The starting design was a minibinder of 68 residues, modelled against a FeoA-like domain from a ferrous iron transporter protein of Pleurocapsales. It sat on the target's strands and neighbouring loops, using its first helix, its third and fourth strands and its closing loop.

Target sequence: MLVQTNIKELSMGSVATVVGFDKVYGGYIGKLLAKGLTPGTTFTVLNLTLPGSEIAIMLPEKIVKLSKPEVDALCIEEIKEEEV

Starting design: SRRMRAFQRFLRRIRRAARRSKAEGIEIEETTVEDGVSYTFKVVRGRVEYAYIRKDGEEFPLPVEELN

This is the structural model for those sequences.
Amino acid sequence: MLVQTNIKELSMGSVATVVGFDKVYGGYIGKLLAKGLTPGTTFTVLNLTLPGSEIAIMLPEKIVKLSKPEVDALCIEEIKEEEV
Amino acid sequence: SRRMRAFQRFLRRIRRAARRSKAEGIEIEETTVEDGVSYTFKVVRGRVEYAYIRKDGEEFPLPVEELN
């Protein structure tokens, strides 16, 4: 558990896994779960520069936008996969 | 994942098209569809003019500055 990266530090095309949530932003956890961001879910970063500090990510079944507080609530671990 | 691989293929297609566009002085615009997701880009003289993904009637633009 030594590496928990803020999603804002990633780049387009980065792959990461949801590892948990920051309790400081606990009011946003339900929104994240409703969007499909459960622990263990893998996603790809699409756009980090949307208006309003929103971030677009690609999940296995859908594409979602995360607001700034949702981003702050989300704990992730980057996956540095080259090939499967 | 399959979705990650499709996105990486899309990025590679863009870069290949940009090289060809620059070398031949042409515009290239392509759309491909994989698993209900459409991937669209346009390049002009080696530079990406736009790129976006479309799913369920919603468009998600990619930051072109990261593609150039």

From the helix, Phe7 lay against the target's Met12, Gly13, Thr44 and Leu46. From the fourth strand, Phe60 rested on the target's Ile63 and Lys65, while the closing loop gathered around target Met12. All structures and outcomes here were computed by a predictive model, with nothing measured in a lab. Each step was compared with the incumbent, the best design up to that point.

For the E58Y variant, the interface was predicted to bind far worse. Glu58, on the binder's fourth strand, had only grazed the target's Lys65, yet with tyrosine there the model could not place the binder reliably. Losing a negative charge near that lysine may have mattered, though so faint a contact hardly explained so large an effect.

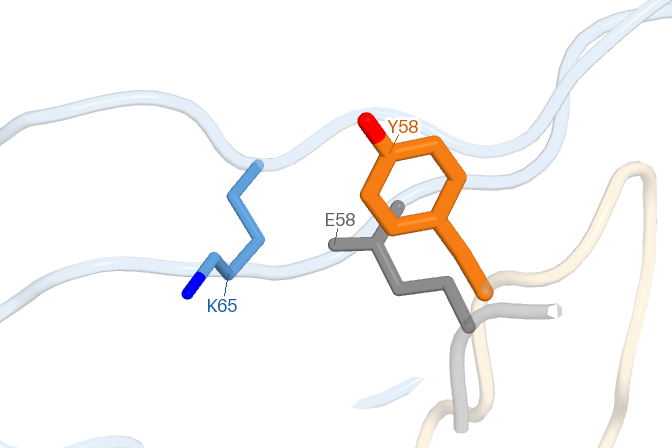
E58Y beside target Lys65, with the old side chain in gray, the new one in orange and the target's residues in blue. Dashes in these pictures mark polar contacts in a single prediction; the description keeps to bonds found in a majority of the models.

Q8Y, applied to the starting design, yielded a tighter predicted binder and became the incumbent. Gln8, in the first helix, had hydrogen-bonded to the backbone of target Gly13. Tyrosine kept that bond and also lay against the glycine, which has no side chain to hold a flat ring away from the backbone. This added packing seemed to outweigh the loss of Phe7's contact with target Gly13 and Lys55's with target Lys62.

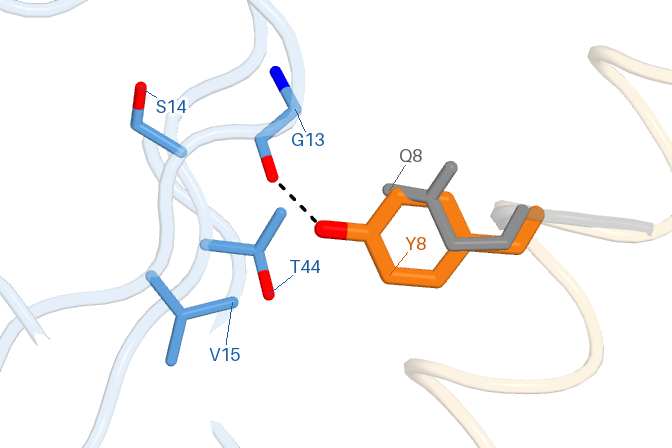
Q8Y with target Gly13, Ser14, Val15 and Thr44.

Per the model, L67Y probably lowered affinity sharply. Leu67, in the closing loop, had leaned on the target's Met12, and the variant had no dependable placement. A compact, greasy side chain presumably suited the methionine better than a large ring with a polar tip.

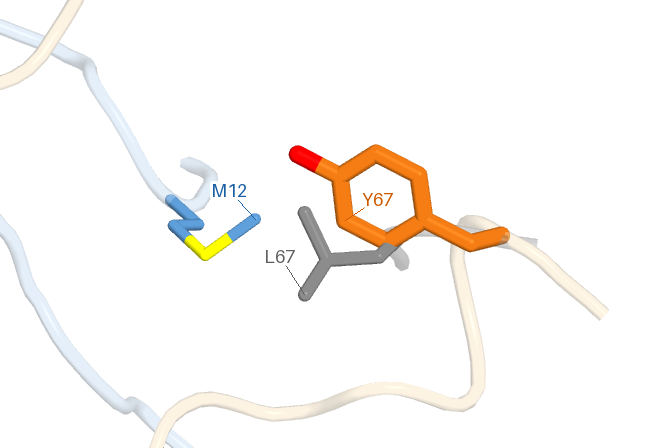
L67Y with target Met12.

The F60R variant's interface was expected to bind much more weakly. Phe60 had covered the target's Ile63 and Lys65, and with arginine the binding mode became uncertain. The mutation likely removed hydrophobic cover from the isoleucine while bringing a positive charge close to the lysine.

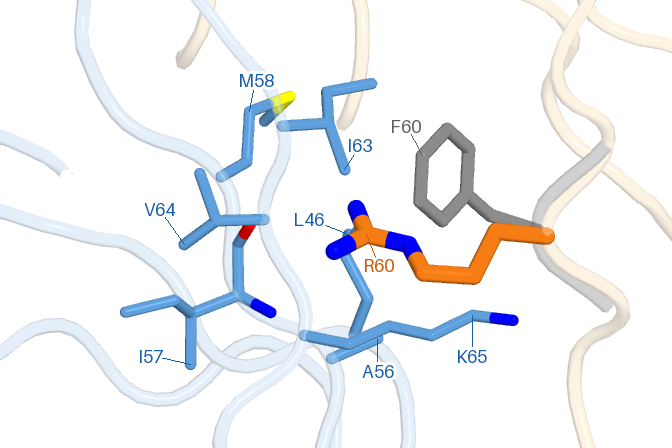
F60R, laid onto the earlier design's pose, with target residues including Leu46, Ala56, Ile63 and Lys65.

A6Q gave a binder computed to be about equivalent to the incumbent, and was not kept. Neither side chain at this helix position made a lasting contact with the target. Contacts from Arg3 to target Glu61 and from Met4 to target Thr42 lapsed, at no evident cost.

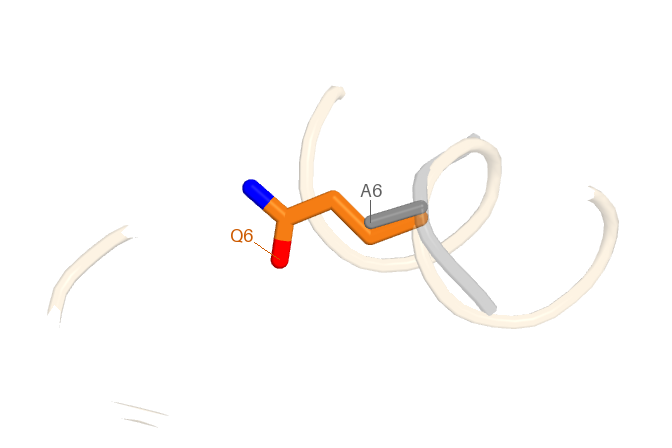
A6Q, with no target residue close enough to be drawn.

By the model's estimate, Y8R probably lowered affinity. Arginine gave up tyrosine's hydrogen bond and packing at target Gly13 and formed a salt bridge with target Glu81 instead. Phe7 and Lys55 recovered the contacts they had lost with Q8Y, but apparently neither these nor an ion pair near the target's chain end made up for the ring.

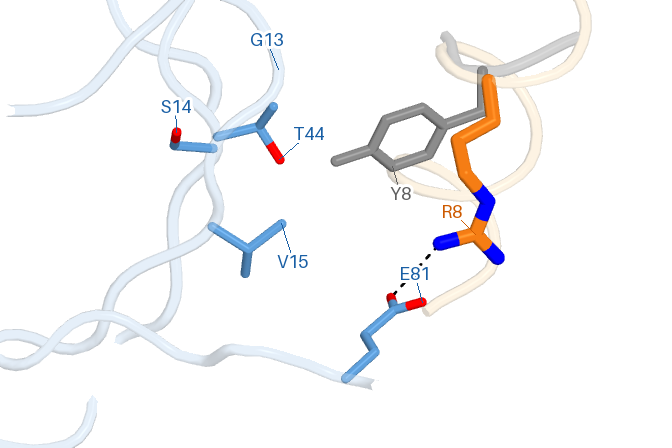
Y8R with target Gly13, Ser14, Val15, Thr44 and Glu81.

For Y8L, the modelled interface bound worse. Leucine cannot form a side-chain hydrogen bond, and it held no consistent contact with the target, while Phe60 also slipped off target Lys65. Hydrophobicity alone did not appear to be enough at position 8.

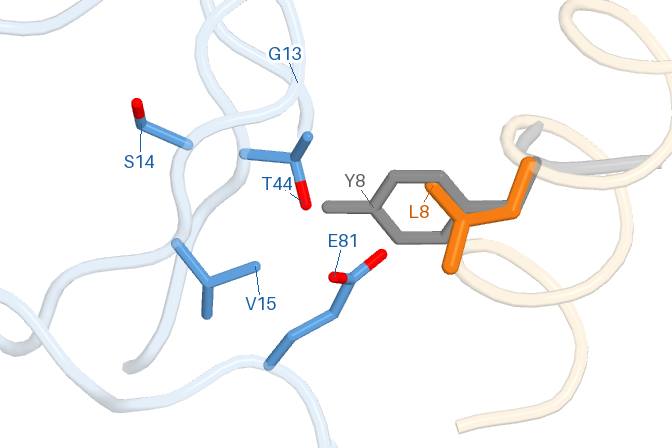
Y8L with target Gly13, Ser14, Val15, Thr44 and Glu81.

K55Y, added to the Q8Y design, yielded a tighter binder in the prediction and became the incumbent. Lys55, on the third strand, had touched only target Ile63. Tyrosine lay along both Lys62 and Ile63 of the target and hydrogen-bonded to the backbone of its Glu61. The ring plausibly offered a broader surface while removing a positive charge beside a target lysine. The binder's Ser1, Val37 and Glu58 also gained contacts with target Pro60, Ile63 and Lys65 respectively, although Arg3 and Met4 each lost some contact.

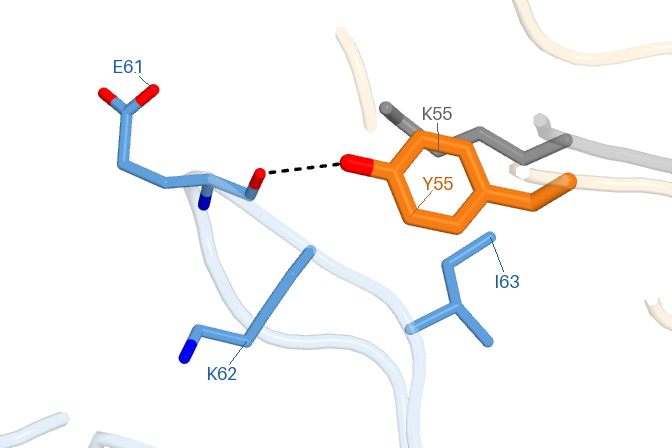
K55Y with target Glu61, Lys62 and Ile63.

According to the model, Y55D probably reduced affinity. Aspartate lost the hydrogen bond to target Glu61 and scarcely reached Lys62 and Ile63, and the binder's Val37 left that isoleucine too. Although its charge might have suited the lysine, the position seemed to depend more on reach and surface area.

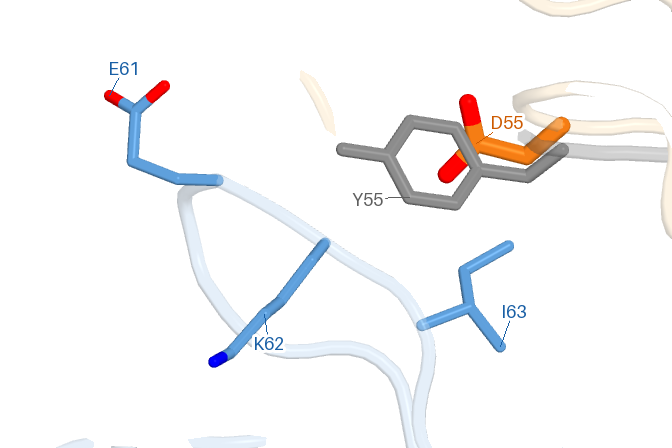
Y55D with target Glu61, Lys62 and Ile63.

With F60Y, the interface was predicted to bind far worse. In the incumbent, Phe60 rested on the target's Ile63, Val64 and Lys65, and adding just a hydroxyl left the model unsure where the binder sat. This suggested a close-fitting, nonpolar site, consistent with the rejection of arginine.

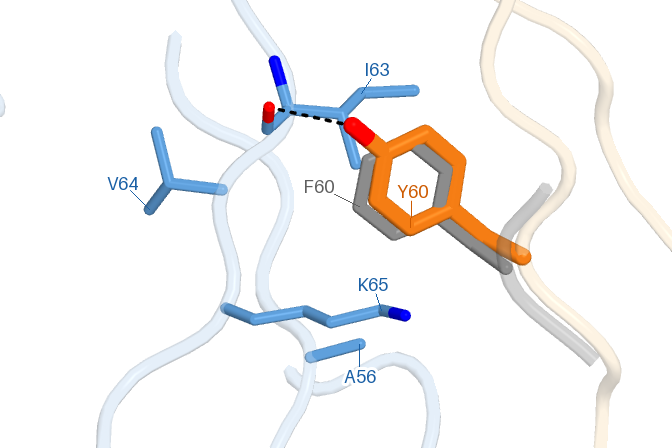
F60Y with target Ala56, Ile63, Val64 and Lys65.

L62A produced a much looser predicted binder, with no trustworthy placement. Leu62, in the closing loop, had spanned the target's Met12 and Leu46. Alanine was probably too short to fill the space between these hydrophobic side chains.

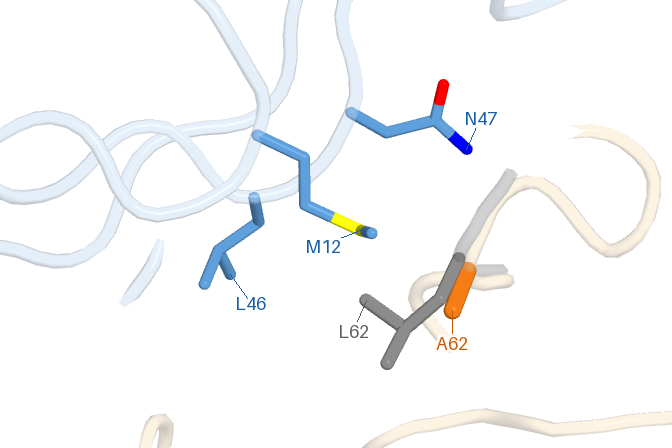
L62A with target Met12, Leu46 and Asn47.

Per the model, F60W probably cut affinity steeply. Once again the binder could not be positioned with confidence after losing phenylalanine from target Ile63, Val64 and Lys65. Tryptophan is aromatic and largely nonpolar, so its poor showing suggested that size and shape mattered here as well as chemistry.

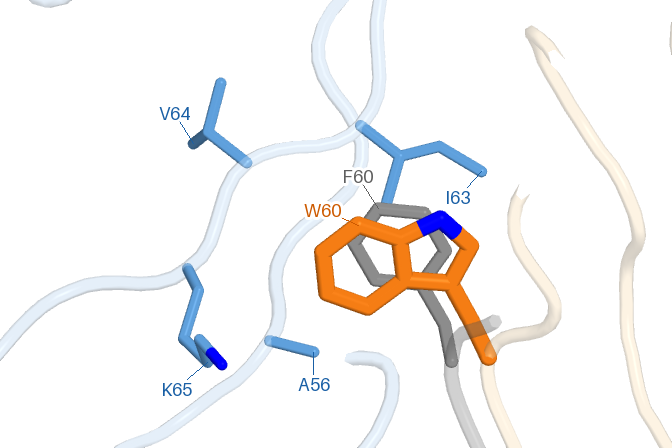
F60W with target Ala56, Ile63, Val64 and Lys65.

For the Y8D variant, the computed interface bound far worse. The short aspartate made no lasting target contact, and its carboxylate could not donate a hydrogen bond to a backbone carbonyl as tyrosine can. Phe7 regained target Gly13 but left target Met58, and Val37 lost target Ile63, so the disturbance seemed to spread beyond the mutated site.

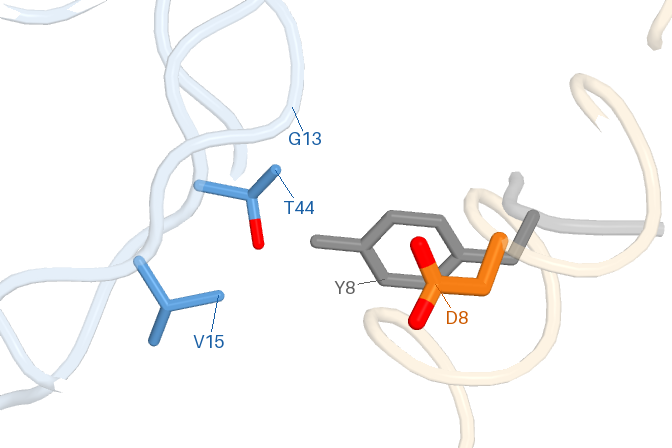
Y8D with target Gly13, Val15 and Thr44.

E58Y, applied this time to the Q8Y/K55Y incumbent, yielded a far looser predicted binder. By now Glu58 both lay against target Lys65 and formed a salt bridge with it, whereas tyrosine held no stable contact. The neighbouring Glu59 also lost its backbone hydrogen bond to that lysine. Together with the first step, this suggested that the acid helped secure the fourth strand against the target.

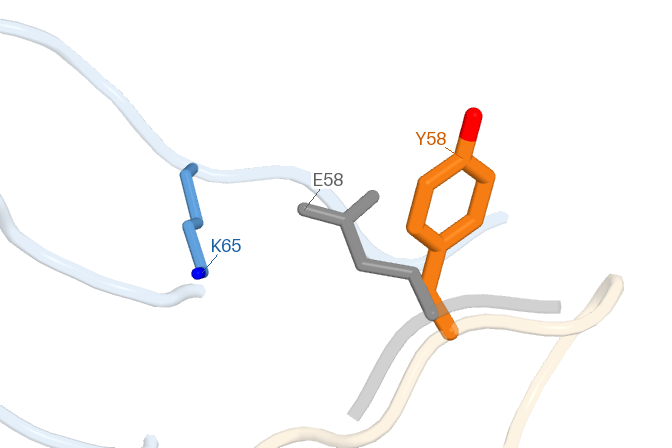
E58Y in the Q8Y/K55Y design, with target Lys65.

The model indicated that L67N probably lowered affinity greatly. Asparagine did not keep leucine's contact with target Met12, and Glu66 lost its hydrogen bond to that residue's backbone. Farther off, contacts from Glu58 and Glu59 to target Lys65 also went. With a small polar residue and a large aromatic one both disfavored, position 67 appeared to need an aliphatic side chain of about leucine's size.

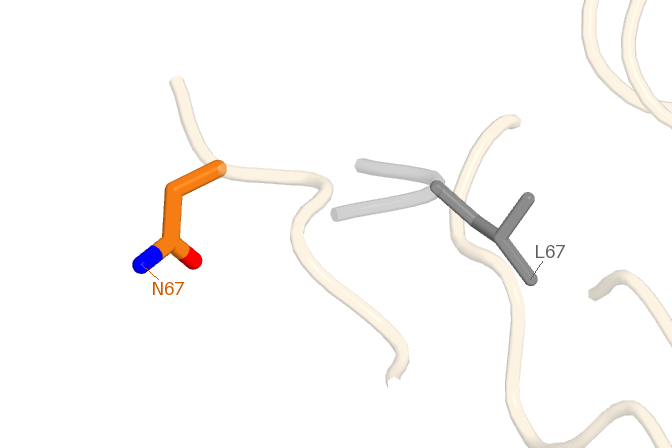
L67N, with the old binder laid onto the new pose and no target residue close enough to be drawn.

For Y8K, the interface was expected to bind far worse. Like arginine, lysine traded the interactions at target Gly13 for a salt bridge with target Glu81, and the contacts that Ser1, Val37 and Glu58 had gained with K55Y disappeared. Pairing with Glu81 again seemed a poor substitute for holding the glycine backbone.

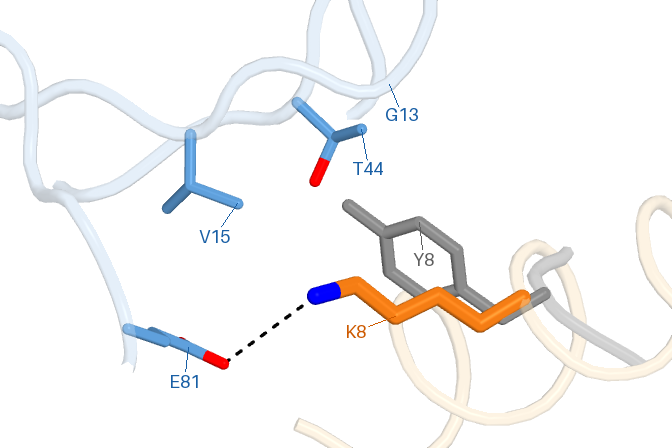
Y8K with target Gly13, Val15, Thr44 and Glu81.

L11Y gave a much looser binder in the model. Both the old leucine and the new tyrosine, in the first helix, touched target Met12, so the local contacts did not explain the drop. The losses came elsewhere, between Val37 and target Ile63 and between Glu58 and Glu59 and target Lys65. The larger ring may have shifted how the whole binder sat.

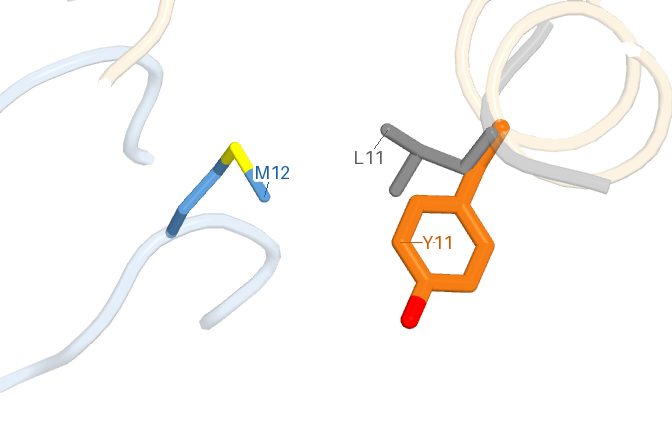
L11Y with target Met12.

Per the model, P63K probably weakened affinity by a wide margin. Pro63, in the closing loop, had nestled against the target's Met12 and Asn47, while lysine left both and touched Thr49 instead. Leu11 also lost target Met12, and Glu59 lost its backbone bond to target Lys65. Proline's compact, rigid ring likely both supplied packing and shaped the loop.

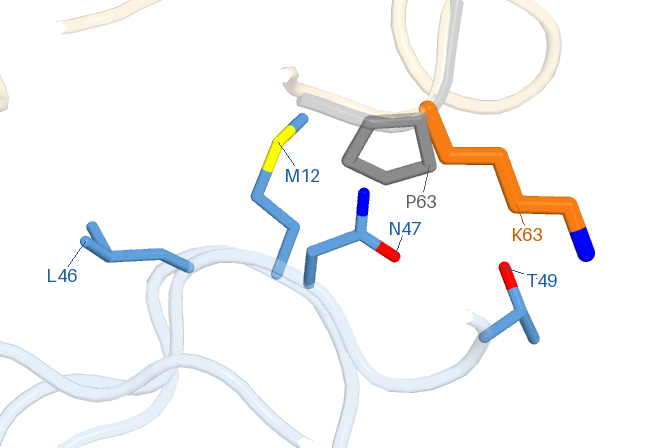
P63K with target Met12, Leu46, Asn47 and Thr49.

For the M4R variant, the interface was predicted to bind better, and it became the incumbent. Met4, near the start of the helix, had touched the target's Thr42, Phe43 and Pro60. Arginine lay against target Val15 instead, and Ser1 lost its contact with target Pro60. Arginine can pack through its long stem while its charge stays in water, but no salt bridge appeared, and the contacts did not clearly account for the gain.

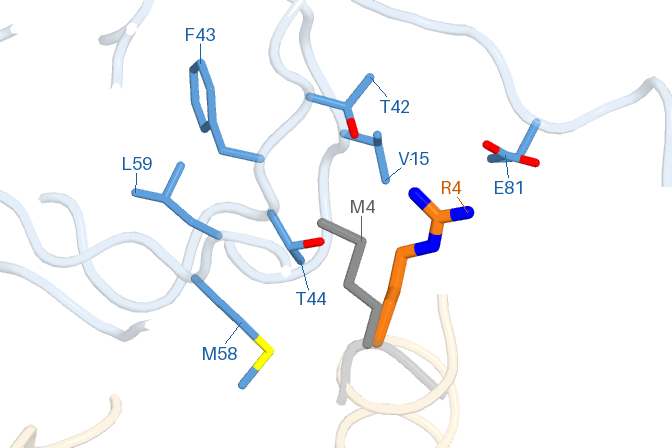
M4R with target residues including Val15, Thr42, Phe43 and Glu81.

The best design overall was therefore M4R/Q8Y/K55Y. It was predicted to bind far better than the starting design, and its interface was modelled with confidence.

Final design: SRRRRAFYRFLRRIRRAARRSKAEGIEIEETTVEDGVSYTFKVVRGRVEYAYIRYDGEEFPLPVEELN

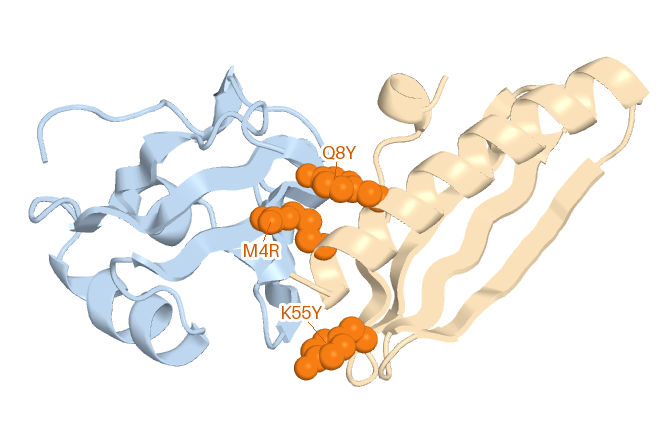
The final complex, with the target in pale blue, the binder in pale orange and the side chains that differ from the start as orange spheres.

The predictions favored a close hydrophobic fit around the target's Met12 and Leu46, supplied by the binder's Phe7, Leu11, Ile53, Leu62, Pro63 and Leu67. Where this cluster was mutated, smaller, polar and bulkier aromatic replacements were all disfavored. Along the target's Ile63 to Lys65, the model preferred phenylalanine at binder position 60, even over its closest aromatic relatives, and an acid at 58 to pair with the lysine. Backbone hydrogen bonds from Glu59 to target Lys65 and from Pro61 to target Asn47 completed that side.

The clearest predicted gains to explain came from tyrosines at binder positions 8 and 55, each combining ring packing with a hydrogen bond to the target's backbone, at Gly13 and Glu61 respectively. Arginine was favored over methionine at position 4 for less evident reasons, and position 6 tolerated glutamine. The predictions argued against short acids at either tyrosine position, against leucine at 8, and against giving up target Gly13 for a salt bridge with Glu81.